# Substitutions in an antibody Fv directed at an inhibitor I9 domain

The target is an inhibitor I9 domain-containing protein from Sordariomycetes: MPTYIVTCKDDASPEQVESAKQHAKDQGGKITHEYSLIKGFAVEYPSDAVQTLESHEHVKAVEADQEVRTQ

The starting Fv, numbered sequentially along its heavy (H:) and light (L:) chains, is: VH: QVQLQQSGPRLVRPSQTLSLTCAISGDSVKRRLTVWSWIRQSPSRGLEWLGRTWHIKRWSNDYAVSVKSRITVNPDTSRNQFTLQLNSVTPEDTALYYCARILLDEDALPTGFDYWGQGTLVTVSS VL: QSALTQPASVSGSPGQSITISCTGTSSDVVISDYVSWYQQHPDKAPKVLLYEVSKRASGVSSRFSGSKSGNTASLTISGLQAEDQADYHCSSLGSNNEIVFGGGTKLTVL

In silico complex, binder last:
Amino acid sequence: MPTYIVTCKDDASPEQVESAKQHAKDQGGKITHEYSLIKGFAVEYPSDAVQTLESHEHVKAVEADQEVRTQ
Amino acid sequence: QVQLQQSGPRLVRPSQTLSLTCAISGDSVKRRLTVWSWIRQSPSRGLEWLGRTWHIKRWSNDYAVSVKSRITVNPDTSRNQFTLQLNSVTPEDTALYYCARILLDEDALPTGFDYWGQGTLVTVSS
Amino acid sequence: QSALTQPASVSGSPGQSITISCTGTSSDVVISDYVSWYQQHPDKAPKVLLYEVSKRASGVSSRFSGSKSGNTASLTISGLQAEDQADYHCSSLGSNNEIVFGGGTKLTVL
Repeated sequence: MPTYIVTCKDDASPEQVESAKQHAKDQGGKITHEYSLIKGFAVEYPSDAVQTLESHEHVKAVEADQEVRTQ
Repeated sequence: QVQLQQSGPRLVRPSQTLSLTCAISGDSVKRRLTVWSWIRQSPSRGLEWLGRTWHIKRWSNDYAVSVKSRITVNPDTSRNQFTLQLNSVTPEDTALYYCARILLDEDALPTGFDYWGQGTLVTVSS
Repeated sequence: QSALTQPASVSGSPGQSITISCTGTSSDVVISDYVSWYQQHPDKAPKVLLYEVSKRASGVSSRFSGSKSGNTASLTISGLQAEDQADYHCSSLGSNNEIVFGGGTKLTVL
């Protein structure tokens, strides 16, 4: 599964960020990293389901994580 | 090597807009998982984070509650810089202003404010 | 006021160790794992020493170390040197993911 970086809306509460993460897990995603500073996380997620992340009420942006990781 | 070079006027009248620019060399304002911030320092308040901008698919901003109604941080990719606008200033906005960088990727660079501009002292007075 | 409490000043002699504390000021201001420490000499911008409580920034001497216990983070400087005389600031994440700073500590080397 590809990895995506998800950013929640600026006014998202901690509970709403957790809701977005739980939604991703419920769709078969695996949280790989959390970015508390920007209310965001990295998730391995089915590429054909990425719209379900983008359409989530508390999600601002979703980007493919092509170059963030260093092996 | 990364350098942050600040510019802007040092004297602003009350009720006007304070505007500062942070020009970046050795890095890109659009760099992934990189957060560009404005911070100010005064004798009475110490260091005070004001706001930040970053790019993940689109530009995002986050602002300190104390200034949220008056602040804008704008990136400019063509000039590789970002700006601070603070509207409706009062003498309490007199401070030494800094821009600074945070990296979110622990594999490459530290995550604190690892590079700072040289500072710009802005005085707000009649 | 500052969301994080630091002593206003500390002093030490060359070769000694000193510790600077940074404590959250209320139940709403809790020291996080994103504690950073900055050194600031007069008329200079702050310079990051530590981040994530104890990780040293590139090029920072191992004389600088950090820890956290409960709601207090600590910066320890061992083998104190004259050039360590500066202001020291802590930071953490506060509510709403705002970065908050301590009031700063002036270190005097006697």

All structures and binding outcomes described here are computed predictions rather than measurements.

(1) H:Arg52Tyr and H:Ser60Gln alter CDR-H2, where the arginine lies against target Leu37 and hydrogen-bonds to its backbone, and the serine hydrogen-bonds to target Lys60. The pair is predicted to render the binder far less potent than the parent sequence, here the starting design. No reliable binding mode emerges. Either the aromatic ring or the longer glutamine may fit poorly.

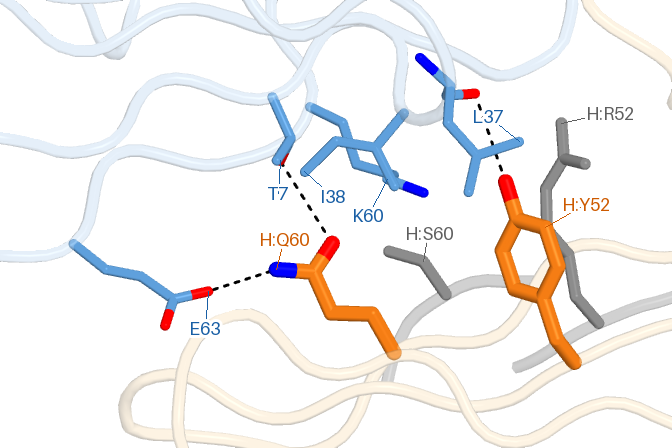
H:Arg52Tyr and H:Ser60Gln near target Leu37 and Lys60, with old side chains gray, new ones orange and target residues blue. The close-ups each come from a single predicted structure, whose polar contacts are dashed; the discussion ignores those that don't recur across predictions.

(2) H:Arg32His replaces a CDR-H1 residue salt-bridged to target Glu63 and Asp65, while H:Lys57Arg replaces a CDR-H2 residue that pairs with target Glu54 and contacts Glu63. The variant's predicted effect is to reduce binding relative to the parent sequence. H:His32 meets target Val68 instead, and H:Arg57 retains Glu63 and bonds to the Val62 backbone. These contacts apparently fail to compensate for the lost salt bridges.

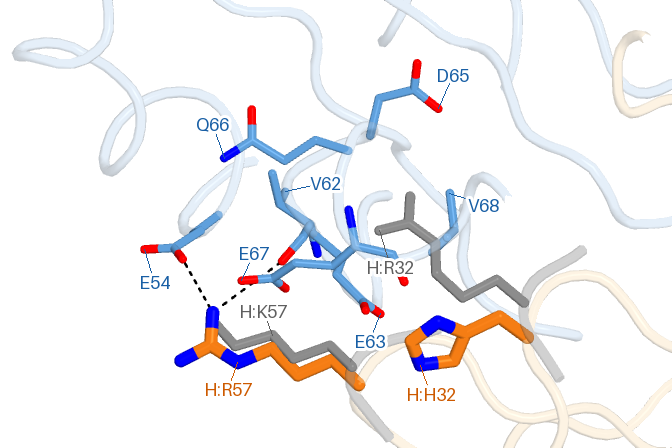
H:Arg32His and H:Lys57Arg with target Glu54, Glu63, Asp65 and Val68.

(3) H:Arg52Lys and, in CDR-L3, L:Leu93Lys change two neighbours of target Leu37, the second also touching Ser36. Carrying both, the binder is expected to perform much like the parent sequence, which is retained. H:Lys52 reproduces the arginine's contacts, while L:Lys93 keeps only Ser36. Target Leu37 also loses H:Val35 and H:Leu104 but gains H:Pro110, which may partly compensate.

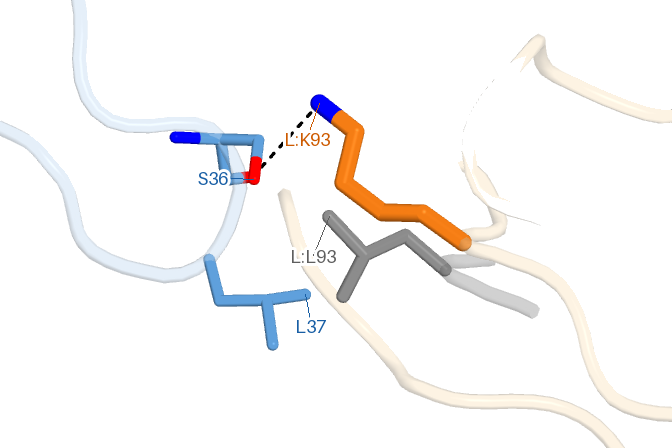
L:Leu93Lys beside target Ser36 and Leu37.

(4) H:Leu33Ala shortens a CDR-H1 residue resting on target Tyr35, and H:Asp105Ile changes a CDR-H3 residue with no lasting target contact. Built from the parent sequence, this variant is the weaker predicted binder. Its placement is uncertain. Alanine may be too small to cover the tyrosine ring, although the other substitution could also contribute.

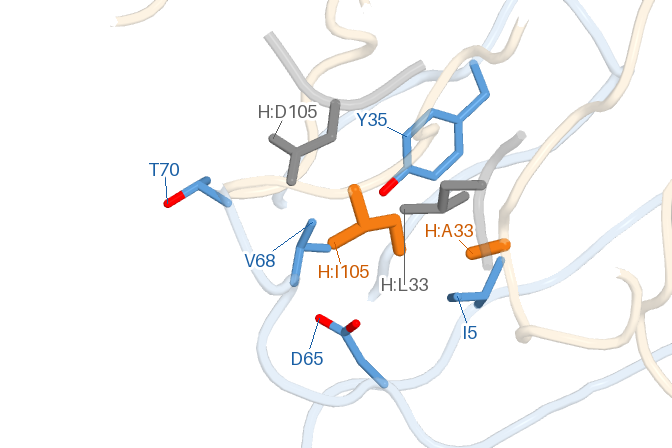
H:Leu33Ala and H:Asp105Ile with target Ile5 and Tyr35.

(5) H:Ile56Arg changes a CDR-H2 residue lying against target Ile5 and Glu63. It is predicted to leave the binder far less potent than the parent sequence. No dependable complex is obtained. A long, charged side chain probably suits the nonpolar surface at Ile5 poorly, despite the nearby glutamate.

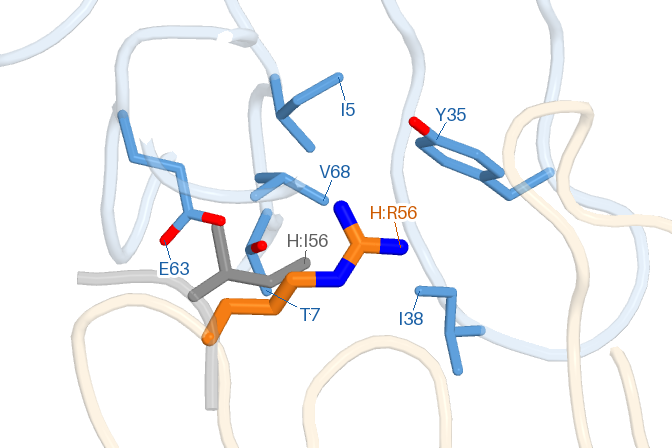
H:Ile56Arg among target Ile5, Thr7 and Glu63.

(6) H:Arg32Leu replaces the arginine paired with target Glu63 and Asp65, and H:Arg58Gln the CDR-H2 arginine touching target Ala61. Their computed effect is to improve binding, and the variant becomes the parent sequence. H:Leu32 settles against target Ile5 and Glu63, while H:Gln58 touches target Lys60 and hydrogen-bonds to its backbone. Nearby, H:Ile56 exchanges target Glu63 for Thr7, and H:Lys57 loses its salt bridge. Nonpolar packing and the new hydrogen bond may outweigh the lost ion pairs, but neither substitution can be credited alone.

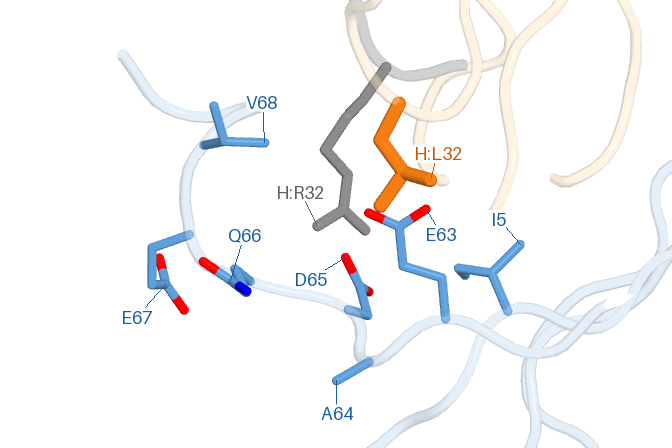
H:Arg32Leu with target Ile5, Glu63 and Asp65.

(7) H:Ile102Leu alters a CDR-H3 contact with target Leu37, and L:Leu93Asn a contact with target Ser36. With both, the binder is predicted to be much weaker than the parent sequence. H:Leu102 still meets Leu37, but L:Asn93 only grazes Ser36 and Leu37, and H:Val35 disengages. Looser packing around the target leucine is a plausible cause, even though the salt bridge to target Glu54 returns.

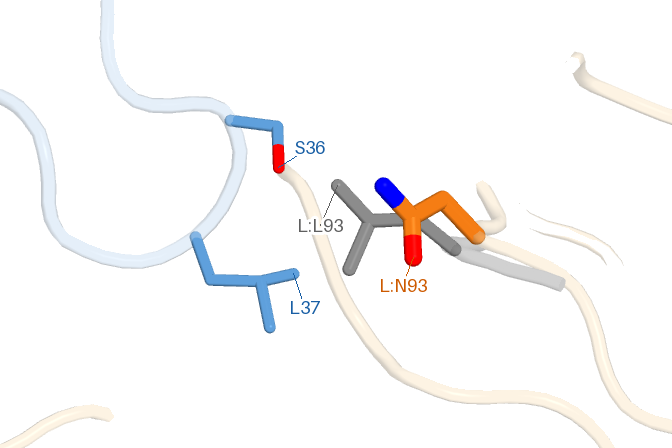
L:Leu93Asn beside target Ser36 and Leu37.

(8) H:Ile102Ser changes the same partner of target Leu37, while H:Ala108Glu replaces a CDR-H3 residue lacking a stable contact. Compared with the parent sequence, this is by far the weaker modelled binder. The Fv docks differently: H:Ser102 makes no persistent contact, and H:Glu108 touches target Tyr35 and hydrogen-bonds to Ser36 and the Leu37 backbone. These polar bonds may be a poor exchange for the original hydrophobic packing.

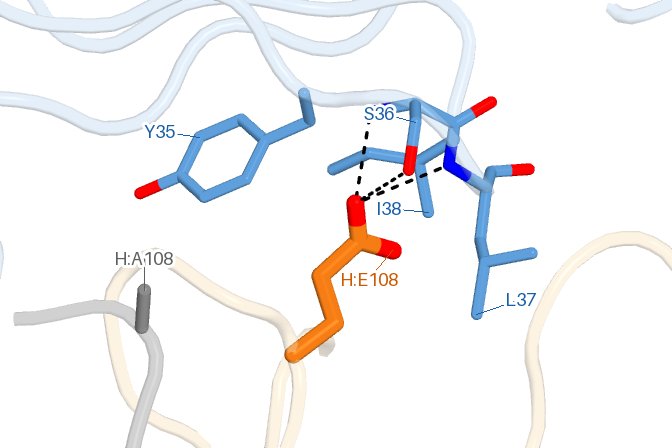
H:Ala108Glu near target Tyr35, Ser36 and Leu37, with the old binder laid onto the new pose.

(9) H:Leu33Ile changes the branching of a residue touching target Ile5 and Tyr35, and H:Trp54Leu replaces the CDR-H2 ring against target Ile38. Together they are expected to make the binder far less potent than the parent sequence. No binding orientation is well defined. Leucine may fail to fill the space of the broad indole, though the branching change cannot be excluded.

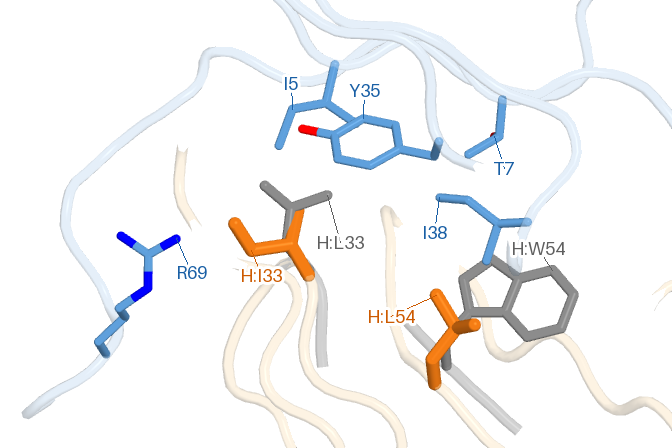
H:Leu33Ile and H:Trp54Leu with target Ile5, Tyr35 and Ile38.

(10) H:Lys57Val replaces a residue that now touches target Ala61 and bonds through its backbone to Glu63, and H:Ala108Glu again replaces the unengaged alanine. The predicted effect is reduced binding relative to the parent sequence. H:Val57 keeps both interactions and adds packing against Glu63, while H:Glu108 gains a backbone hydrogen bond with target His33. The contacts do not explain the decline.

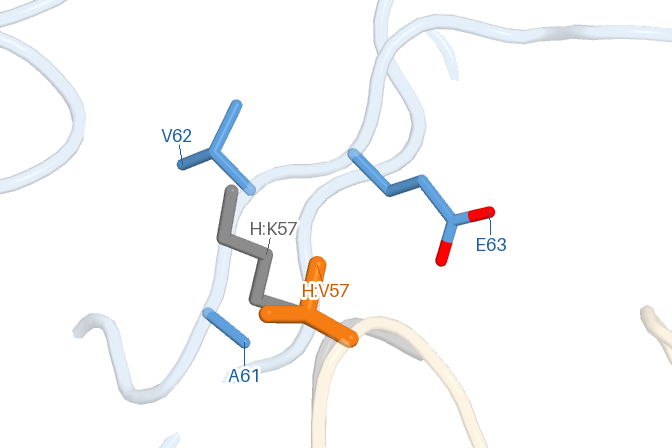
H:Lys57Val beside target Ala61, Val62 and Glu63.

(11) H:Arg52Ile replaces the arginine that both touches target Leu37 and bonds to its backbone. Carrying it, the binder is predicted to bind about as well as the parent sequence, which is retained. H:Ile52 preserves the packing without the hydrogen bond, suggesting that the bond is dispensable. Elsewhere, H:Ile102 loses target Leu37 and H:Leu32 gains Asp65.

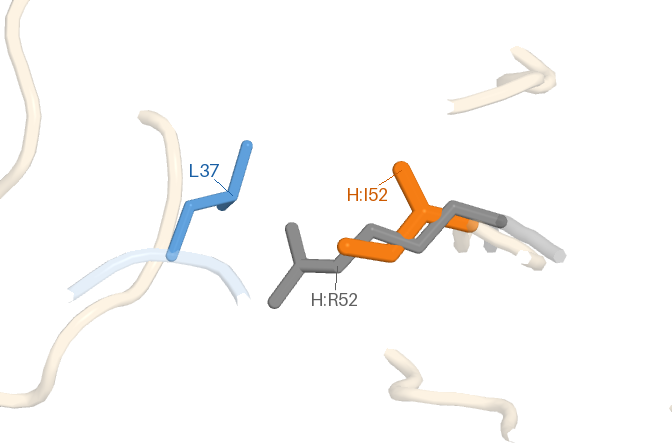
H:Arg52Ile beside target Leu37.

(12) H:Trp54Leu again replaces the ring on target Ile38, now with L:Asn97Ile at a CDR-L3 residue hydrogen-bonded to the target Ser36 backbone. Derived from the parent sequence, the variant is a far weaker binder by prediction. It cannot be placed reliably. The shared result with trial 9 suggests a need for tryptophan, but isoleucine also cannot make the asparagine's side-chain bond.

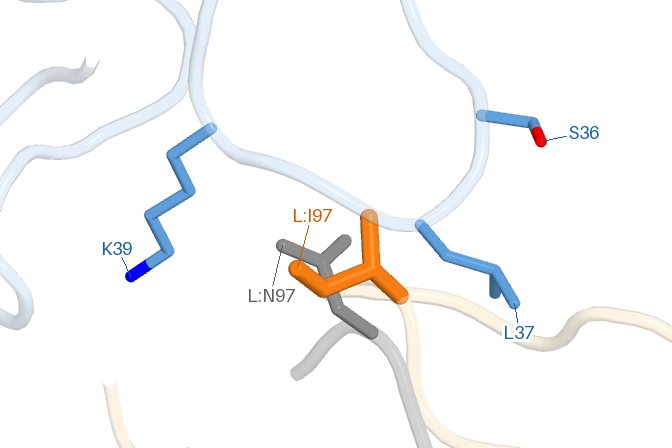
L:Asn97Ile with target Ser36, Leu37 and Lys39.

(13) H:Ile56Val trims the residue against target Ile5 and Thr7, and L:Asn97Arg replaces the asparagine bonded to target Ser36. The pair is predicted to render the binder more potent, giving a new parent sequence. H:Val56 keeps both contacts. L:Arg97 lies along target Ser36 and Lys39 and bonds to the Leu37 backbone. Its reach may offset repulsion from Lys39, or valine may fit better; the trial does not separate them.

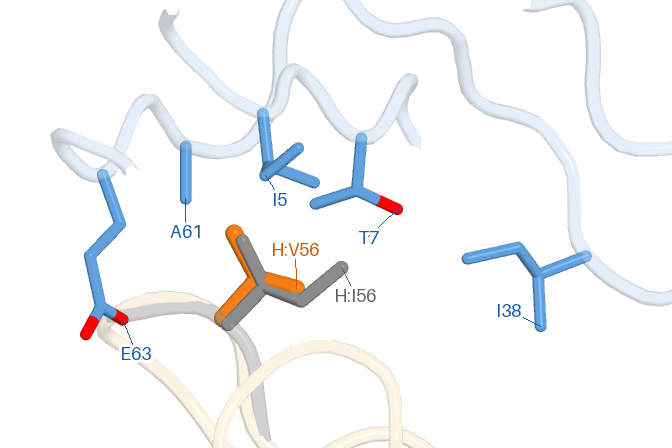
H:Ile56Val among target Ile5, Thr7 and Ala61.

(14) H:Leu32Asn puts an amide where leucine touches target Ile5, Glu63 and Asp65. Its computed effect is to reduce binding greatly relative to the parent sequence. H:Asn32 turns to target Val68 and bonds to its backbone, while H:Val56 loses target Thr7 and L:Arg97 its hydrogen bond. As with histidine in trial 2, contact with Val68 seems a poor replacement for those around Glu63.

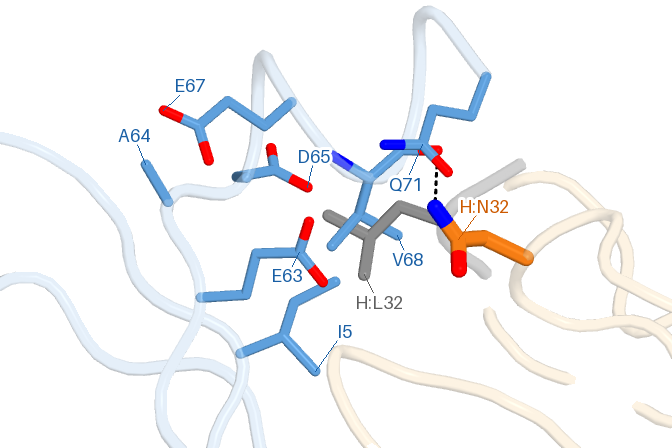
H:Leu32Asn with target Ile5, Glu63, Asp65 and Val68.

(15) H:Leu109Gly removes a CDR-H3 side chain with no consistent target contact. Carrying it, the binder is predicted to be stronger than the parent sequence, and the substitution is kept. Glycine makes no steady contact either, but H:Trp54 gains a hydrogen bond to target Thr7, while some packing on target Ser36 and Lys60 disappears. The benefit is presumably indirect, perhaps through greater loop freedom.

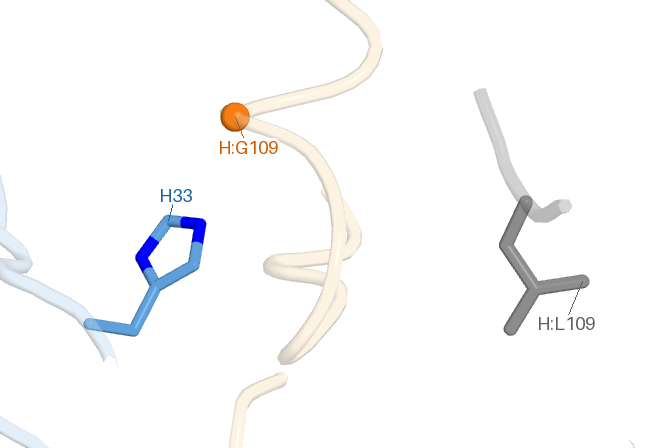
H:Leu109Gly and target His33, with the old binder laid onto the new pose.

The best design combines H:Arg32Leu, H:Ile56Val, H:Arg58Gln, H:Leu109Gly and L:Asn97Arg. Its interface is confidently modelled, and it is predicted to bind far better than the start: VH: QVQLQQSGPRLVRPSQTLSLTCAISGDSVKRLLTVWSWIRQSPSRGLEWLGRTWHVKQWSNDYAVSVKSRITVNPDTSRNQFTLQLNSVTPEDTALYYCARILLDEDAGPTGFDYWGQGTLVTVSS VL: QSALTQPASVSGSPGQSITISCTGTSSDVVISDYVSWYQQHPDKAPKVLLYEVSKRASGVSSRFSGSKSGNTASLTISGLQAEDQADYHCSSLGSNREIVFGGGTKLTVL

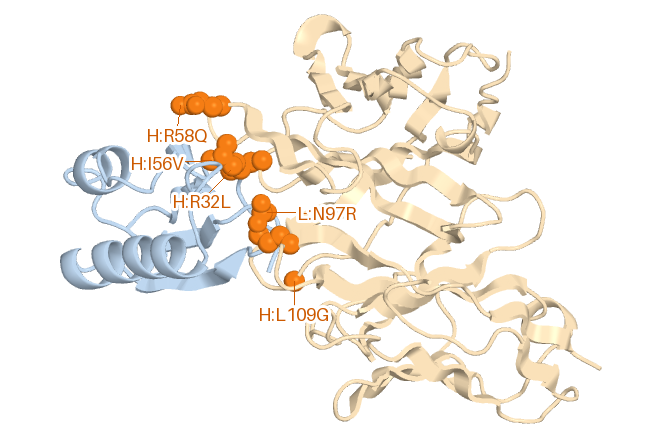
The final complex, with the target pale blue, the binder pale orange and side chains differing from the start as orange spheres.

The predictions favor covering two nonpolar regions of the target. Its Leu37 and Ile38 are enclosed by H:Val35, H:Arg52, H:Trp54, H:Ile102, H:Leu104, L:Leu93 and L:Ile99. Its Ile5 and neighbouring residues suit aliphatic side chains, namely leucine at H:32 and H:33 and valine or isoleucine at H:56. Polar contacts complete the interface: H:Lys57 with target Glu54, H:Ser60 with Lys60, H:Glu106 with Arg69, and L:Arg97 with the Leu37 backbone. Glycine is preferred to leucine at H:109, and H:52 accepts arginine, lysine or isoleucine.

The clearest changes to avoid are arginine at H:56 and asparagine at H:32. On the evidence of paired substitutions only, the predictions also disfavor shrinking H:Trp54 or replacing H:Leu33, H:Lys57 or H:Ile102. In general, they favor keeping hydrophobic packing over trading it for extra hydrogen bonds.